# Reading a nanobody interface, edit by edit

The target is a luciferase domain-containing protein from Haloferax, possibly a single domain of it.

Target sequence: MTAAIDRIVSRVLRWPGVETEPHRFGGTEFVVAGKEIGHVHDTGLVDLAITKRARDIIITDGLADAHHILPNSAWVSYRVRGERDITGAMRLLRLAYLWRLSALRRRGLDLDPTFDADRELRRLDLPAELDTLVRDTFGDALNRQAYA

Starting nanobody, numbered sequentially rather than by an antibody scheme: QVQLQESGGGLVAAGGSLRLSCAASGNTSNISITGWYRQAPGKERELVASIDTLDGTYYADSVKGRFTISRDNAKNTVYLAMASLKPEDTAVYYCAAEELYESPDDEADLKYTMYWGQGTQVTVSS

Predicted complex (target, then binder):
């Protein structure tokens, strides 16, 4: 349990622009440019948010569950019980990170100029409906280049 | 509103056991996590153990293997069973709970309120 959580935290921390802060009752919040993209509780529960449309598809595809307290929110919950759950947690956190990156790029902030959105989305290997939603809503912003 | 009432503290010899109780009252439907903090004289308050709504648990390294947190949902009560107590465990123990609610203006933002009990003294004599 602790080893899996530590691995998730260390991997997410390497992503450009990610900072960590303590979470209430033990855990780690992941913050990008002043906004939390998700957190992992020391109990093994990972919570993250994207949009309510993405939440609905994520839940329907069986990738995560509705938030453990506020199921109507944009947040989803994913349980890490051991190392076999790391890949699923990382995939979801990466998606929340890409959503945050897209918002920053719309404002002209490019945290990772080497980022290739098509390569990233292929690597995520999302189920078809979620992949379509992500490409339709994130893709244009993720593919924009600064011309200055 | 949520109120938390601790009980079960007291004086115990080293190696002994105690069980703390935290009874919650009021509207507890949005409590996401409940736990125990402790504060020894002259020290900062520290998290001891917590339990989430899916029965995931966390323990500080100093208490692992000696303390057990559990929940009885029918009684809205969280317990901390403390065994093999040491003088270093002497502190005021506080029950704490987090209530979550949606931000009305940002679907990706949640707000929270922390509730605290009044504390119960645990003293472990050497």
């Amino acid at each position: 349990m602790t080893a899996a959580i530590d691995r998730i935290v260390s991997r997410v921390l390497r992503w450009p622009g990610v900072e960590t802060e303590p979470h209430r009752f033990g855990g780690t919040e992941f913050v990008v440019a002043g906004k939390e993209i998700g957190h992992v509780h020391d109990t093994g529960l990972v919570d993250l948010a994207i949009t309510k449309r993405a939440r609905d598809i994520i839940i329907t595809d069986g990738l995560a569950d509705a938030h453990h307290i506020l199921p109507n929110s944009a947040w989803v919950s994913y349980r890490v019980r051991g190392e076999r759950d790391i890949t699923g947690a990382m995939r979801l956190l990466r998606l929340a990170y890409l959503w945050r990156l897209s918002a920053l790029r719309r404002r002209g902030l490019d945290l990772d100029p080497t980022f290739d959105a098509d390569r990233e989305l292929r690597r995520l290997d999302l189920p078809a409906e979620l992949d379509t939603l992500v490409r339709d809503t994130f893709g244009d912003a993720l593919n924009r280049q600064a011309y200055a | 509103q949520v109120q938390l009432q601790e009980s079960g503290g007291g004086l115990v010899a080293a190696g002994g056991s105690l069980r703390l109780s935290c009874a919650a009252s009021g509207n507890t439907s949005n409590i996401s996590i409940t736990g125990w903090y402790r504060q020894a004289p002259g020290k900062e308050r520290e998290l001891v153990a917590s339990i989430d709504t899916l029965d995931g648990t966390y323990y500080a390294d100093s208490v692992k293997g000696r303390f057990t947190i559990s929940r009885d949902n029918a009684k809205n009560t969280v317990y901390l069973a403390m065994a093999s107590l040491k003088p270093e465990d002497t502190a005021v123990y506080y029950c704490a709970a987090e209530e979550l609610y949606e931000s009305p203006d940002d679907e990706a933002d949640l707000k929270y309120t922390m509730y605290w009990g009044q504390g119960t003294q645990v003293t472990v004599s050497s």

All structures and outcomes here are model predictions, untested by experiment.

## The binder's CDR3 and CDR1 loops

Trial 1. Are p.Glu102Arg, p.Asp109Asn and p.Leu110Phe together likely to hurt the interaction with the target?

Prediction: Yes, they likely hurt it. Arg102 loses glutamate's hydrogen bond to the target's Ser73 backbone and brings positive charge near target Lys52, against which binder Glu107 stops packing. Position 109 loses a faint contact with target Trp75. Phe110 keeps leucine's contacts with target Leu70 and Trp75 and adds His39 and His67. Charge repulsion is a plausible cause, but no edit is isolated.

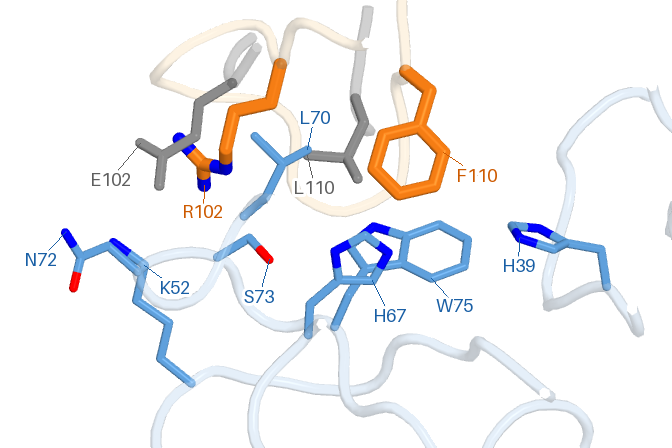
Binder edits p.Leu110Phe and p.Glu102Arg near target Lys52, Leu70, Ser73 and Trp75, with old side chains gray, new ones orange and target residues blue. The close-ups each come from a single predicted structure, whose polar contacts are dashed; the text counts only contacts that most of the models share.

Trial 2. Does p.Tyr112Phe, in CDR3, impair binding?

Prediction: No, binding should stay about the same. Either ring packs against target Arg24, suggesting that the hydroxyl is dispensable. Binder Ser32 and Leu100 lose contact with target Ile69 at no evident cost.

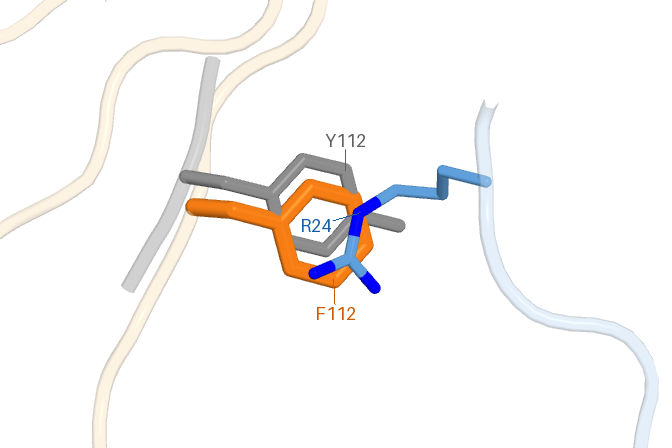
Binder edit p.Tyr112Phe beside target Arg24.

Trial 3. Compared with the parent, the best design so far, does the p.Asn30Val version bind better?

Prediction: No, modelled binding is on a par. In CDR1, Asn30 rests against target Ile69, whereas valine only grazes it, so this contact seems to matter little. The starting design remains the parent.

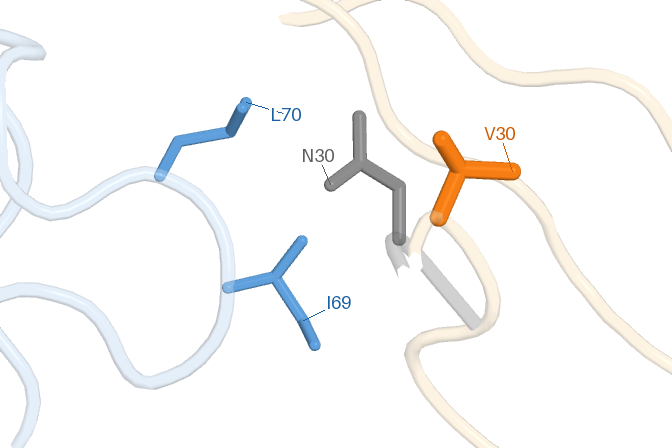
Binder edit p.Asn30Val near target Ile69 and Leu70.

## CDR2 and the CDR3 loop

Trial 4. Are p.Leu54Tyr and p.Tyr58Lys in CDR2, with p.Leu100Ser in CDR3, likely to hurt the interaction?

Prediction: Yes, they likely do. In the parent, these positions pack against target His68, Asp42 and Ile69, respectively. The variant cannot be placed on the target with confidence, so there are no reliable new contacts to explain the decline.

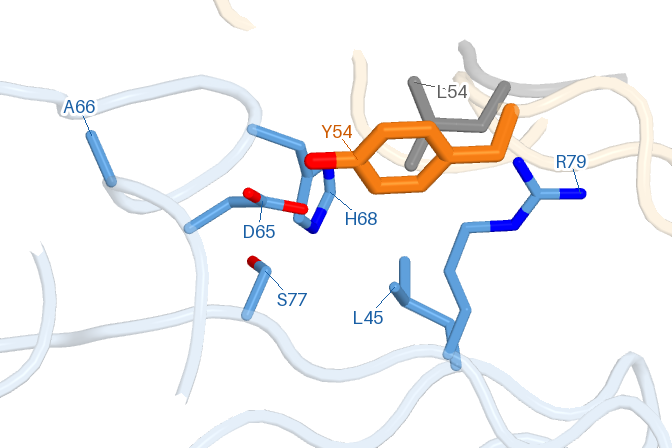
Binder edit p.Leu54Tyr near target Leu45, His68 and Arg79.

Trial 5. Does p.Tyr58Asn alone impair binding?

Prediction: No, it is expected to improve binding, and this design becomes the parent. Tyrosine lies against target Asp42, while asparagine instead hydrogen-bonds to the target's Phe25 backbone. A compact, neutral amide may fit here better than a bulky ring. The gain comes even though binder Asn30 leaves target Ile69 and binder Asp52 loses its hydrogen bond to target Thr43.

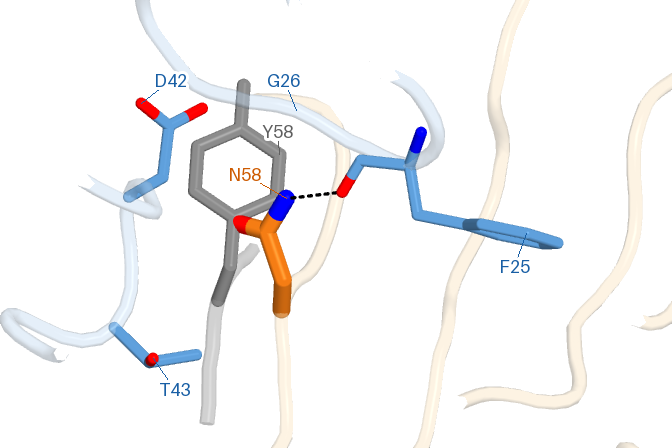
Binder edit p.Tyr58Asn among target Phe25, Gly26, Asp42 and Thr43.

Trial 6. Does the version with p.Thr53Ile, p.Glu102Pro and p.Tyr112Phe bind better than the parent?

Prediction: No, modelled binding declines. Ile53 adds target His68 to threonine's contact with Ile69. Pro102 touches target Leu70 but gives up glutamate's salt bridge to Lys52 and its contacts with Ser73. Phe112 stays on target Arg24. Binder Asp52 regains its hydrogen bond, and Asn58 loses its own. Since Phe112 alone was neutral, suspicion falls on proline's rigidity or the loss of threonine's hydroxyl.

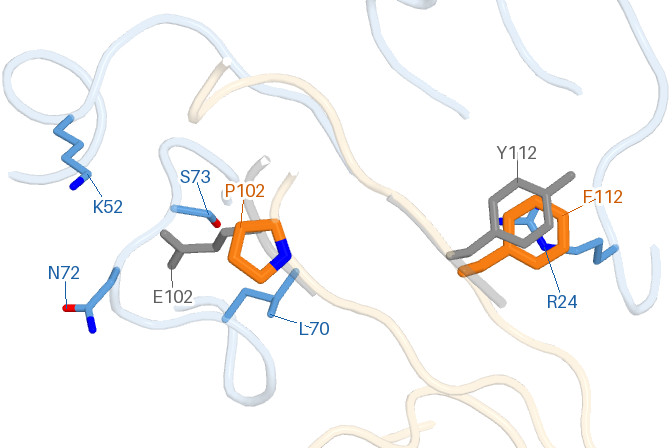
Binder edits p.Glu102Pro and p.Tyr112Phe with target Arg24, Lys52, Leu70 and Ser73.

## CDR1 and the length of CDR3

Trial 7. Are p.Ser32Gly, p.Glu102Leu and p.Tyr112Phe likely to hurt the interaction?

Prediction: No, they should help, and all three carry forward into the new parent. Gly32 only brushes target Ile69, where serine packed, and Phe112 keeps the Arg24 contact. Leu102 trades glutamate's salt bridge and hydrogen bond for packing against target Leu70 and Ser73. Binder Asn30 returns to target Ile69, and binder Ile33 reaches target His41. As in trial 6, the binder's Asp52 hydrogen bond returns and that of Asn58 disappears.

Leucine may suit the nonpolar Leu70 surface without arginine's charge or proline's constraint, and glycine may let CDR1 settle. Neither is tested alone, so the credit cannot be assigned.

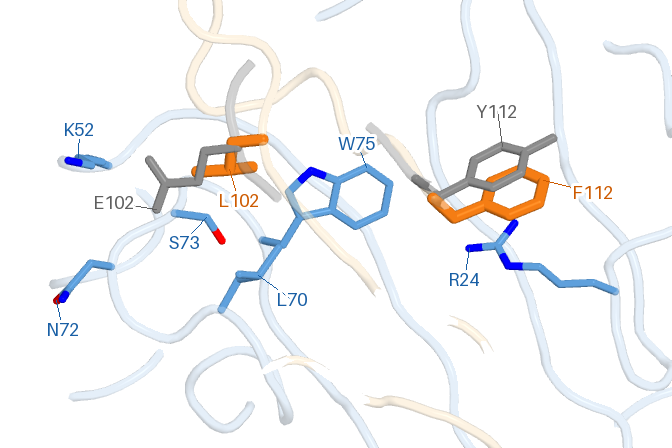
Binder edits p.Glu102Leu and p.Tyr112Phe with target Arg24, Lys52, Leu70 and Ser73.

Trial 8. Do p.Ala97Tyr, p.Glu107Leu and p.Phe112Gln impair binding?

Prediction: Yes, computed binding is severely impaired. Leu107 keeps the backbone hydrogen bond with target Ala74, but swaps glutamate's packing and salt bridge with Lys52 for contact with Ser73. Gln112 still lies against target Arg24, and Tyr97, like alanine, scarcely meets target Phe25. The lost charge pair may contribute, as may added bulk at 97 or the missing ring at 112.

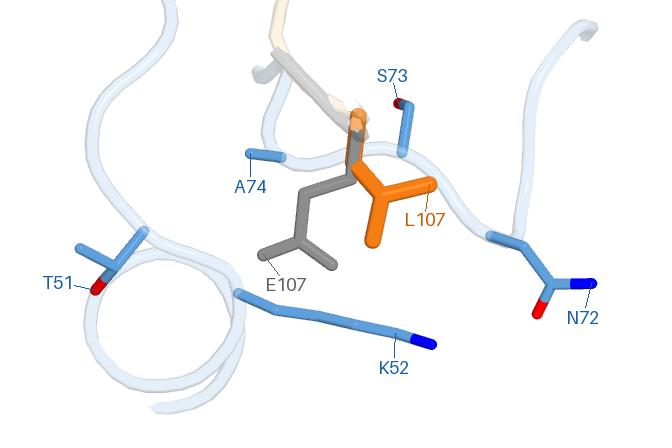
Binder edit p.Glu107Leu near target Lys52, Ser73 and Ala74.

Trial 9. Does the p.Ala97Pro version bind better than the parent?

Prediction: No, modelled binding falls sharply. Neither residue makes much contact with target Phe25, yet binder Tyr37 loses its hydrogen bond to that residue's backbone and binder Ser50 stops packing against it. Binder Thr53 also loses packing on target His68. Proline lacks a backbone NH and may distort the base of CDR3, unsettling the surrounding site.

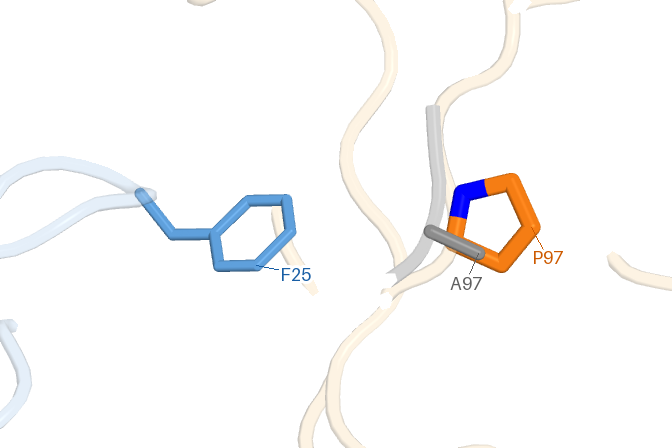
Binder edit p.Ala97Pro near target Phe25.

## Around the target's Arg24 and Phe25

Trial 10. Are p.Ile31Arg, p.Thr57Ser and p.Glu98Leu likely to hurt the interaction?

Prediction: Yes, they likely hurt it badly. In the parent, Ile31 and Thr57 only skim target Ile69 and Thr43, whereas CDR3's Glu98 packs against target Arg24 and Phe25 and forms a salt bridge with Arg24. Leucine cannot make that bridge, so it is the leading suspect, though the variant has no reliable bound arrangement to confirm this.

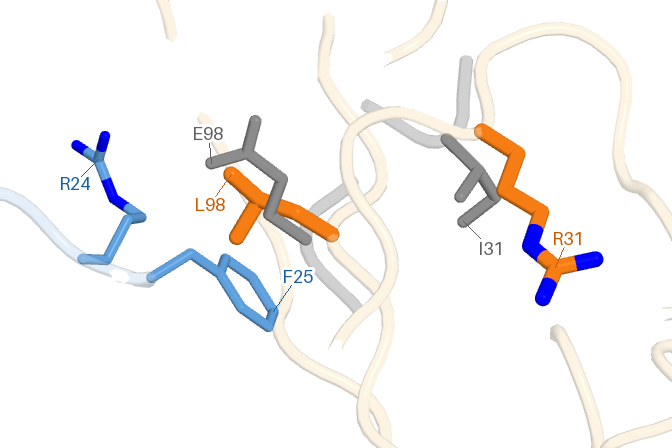
Binder edits p.Glu98Leu and p.Ile31Arg, with target Arg24 and Phe25.

Trial 11. Does p.Thr34Met, in CDR1, impair binding?

Prediction: No, binding should remain about level, and the parent stays. Both side chains are marginal to target Phe25. Binder Thr53 loses packing on target His68, and binder Asp106 loses its salt bridge to target Lys35, suggesting that neither contact is essential.

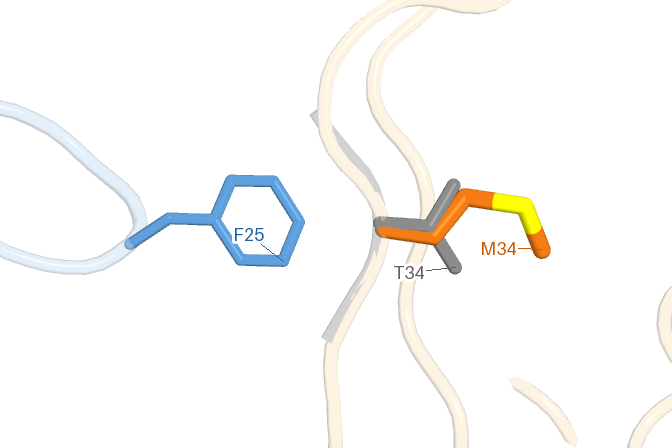
Binder edit p.Thr34Met near target Phe25.

## The CDR2 tip and the CDR3 flank

Trial 12. Does the p.Leu54Phe version bind better than the parent?

Prediction: No, modelled binding is on a par, so the edit is not kept. The larger ring packs against target Leu45, His68 and Arg79, which leucine hardly reaches. However, binder Asp52 loses its salt bridge to Arg79, perhaps cancelling the gain.

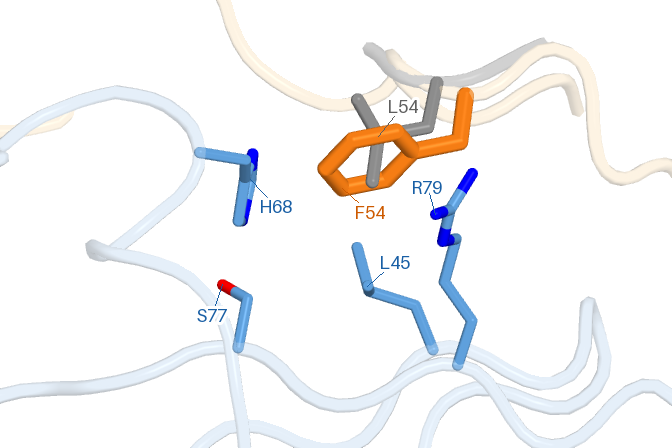
Binder edit p.Leu54Phe among target Leu45, His68 and Arg79.

Trial 13. Is p.Leu110Asp likely to hurt the interaction?

Prediction: Yes, it likely hurts it greatly. Leucine packs against target Leu70 and Trp75, while aspartate offers only a hydrogen bond to Trp75. The binder shifts: its Leu54 gains target Leu45, but its Asn30 and Leu100 leave target Ile69 and its Asn58 leaves target Thr43. One hydrogen bond probably cannot repay lost hydrophobic packing and a charge placed against a nonpolar patch.

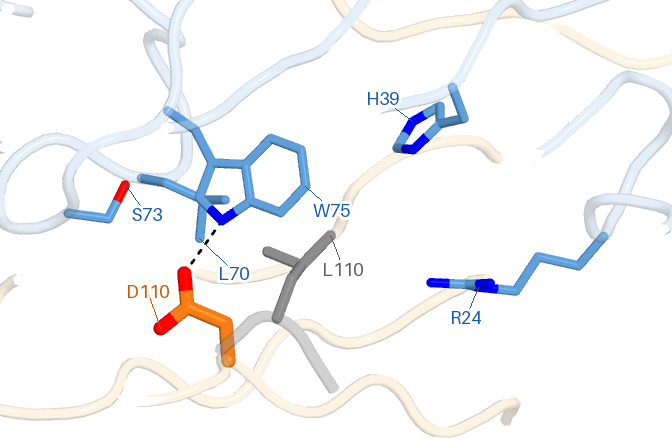
Binder edit p.Leu110Asp near target Leu70 and Trp75.

Trial 14. Does p.Asp55Gly, in CDR2, impair binding?

Prediction: No, binding should be essentially unchanged, and the parent stays. Neither residue makes lasting contact with the target, which probably explains the tolerance.

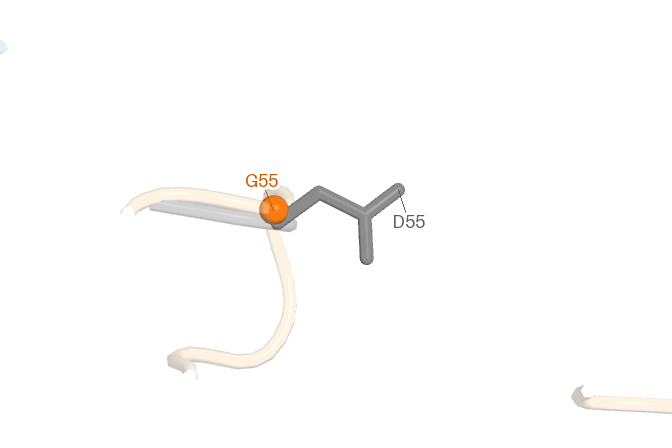
Binder edit p.Asp55Gly, with no target residue near enough to draw.

Trial 15. Does the p.Phe112Tyr version bind better than the parent?

Prediction: No, modelled binding is on a par. Both rings lie against target Arg24, as in trial 2, so Phe112 is unlikely to account for the gain in trial 7.

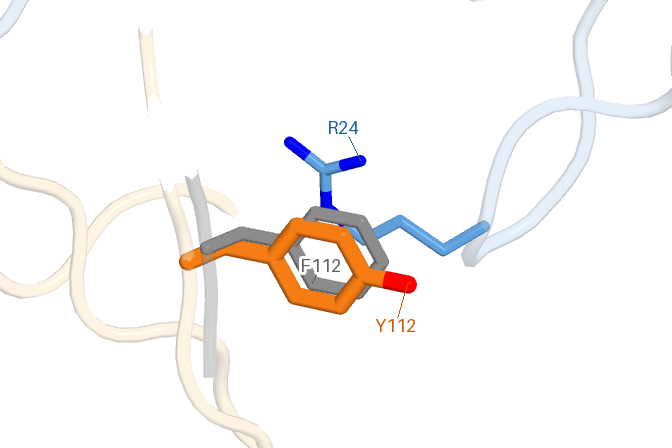
Binder edit p.Phe112Tyr beside target Arg24.

## What the target wants from a binder

The best design comes from trial 7 and carries p.Ser32Gly, p.Tyr58Asn, p.Glu102Leu and p.Tyr112Phe. It is predicted to bind far better than the start, with moderate confidence in the modelled interface.

Final sequence: QVQLQESGGGLVAAGGSLRLSCAASGNTSNIGITGWYRQAPGKERELVASIDTLDGTNYADSVKGRFTISRDNAKNTVYLAMASLKPEDTAVYYCAAEELYLSPDDEADLKFTMYWGQGTQVTVSS

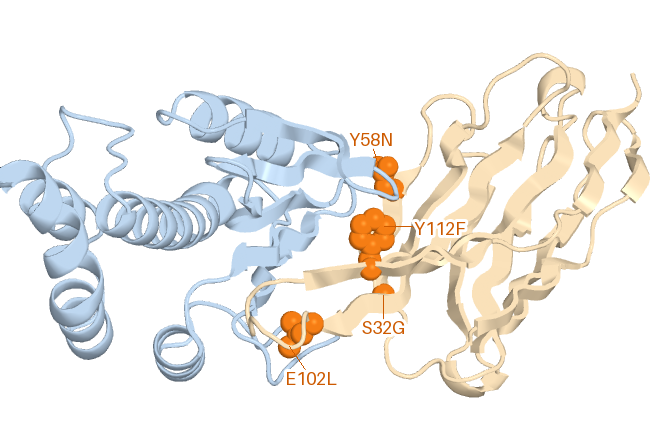
The final complex, with the target pale blue, the binder pale orange and side chains that differ from the start as orange spheres.

The modelled interface centers on target Phe25, surrounded by binder Ile33, Tyr37, Leu47, Ser50, Ala96, Glu98 and Met114. Most of these are never varied, so their importance is inferred from contacts.

The predictions favor hydrophobic side chains against the target's Ile69, Leu70 and Trp75, supplied by binder Leu100, Leu102 and Leu110, with the clearest evidence at 110. They favor compact asparagine over tyrosine at binder position 58, near target Asp42 and Thr43, and accept either tested aromatic ring at 112. Binder Glu98 and Glu107, paired with target Arg24 and Lys52, appear worth keeping, although each is changed only alongside other edits. Binder positions 30, 34, 54 and 55 tolerate the single edits tried.

The predictions disfavor proline at binder position 97, negative charge at 110 and, less certainly, positive charge at 102 beside target Lys52.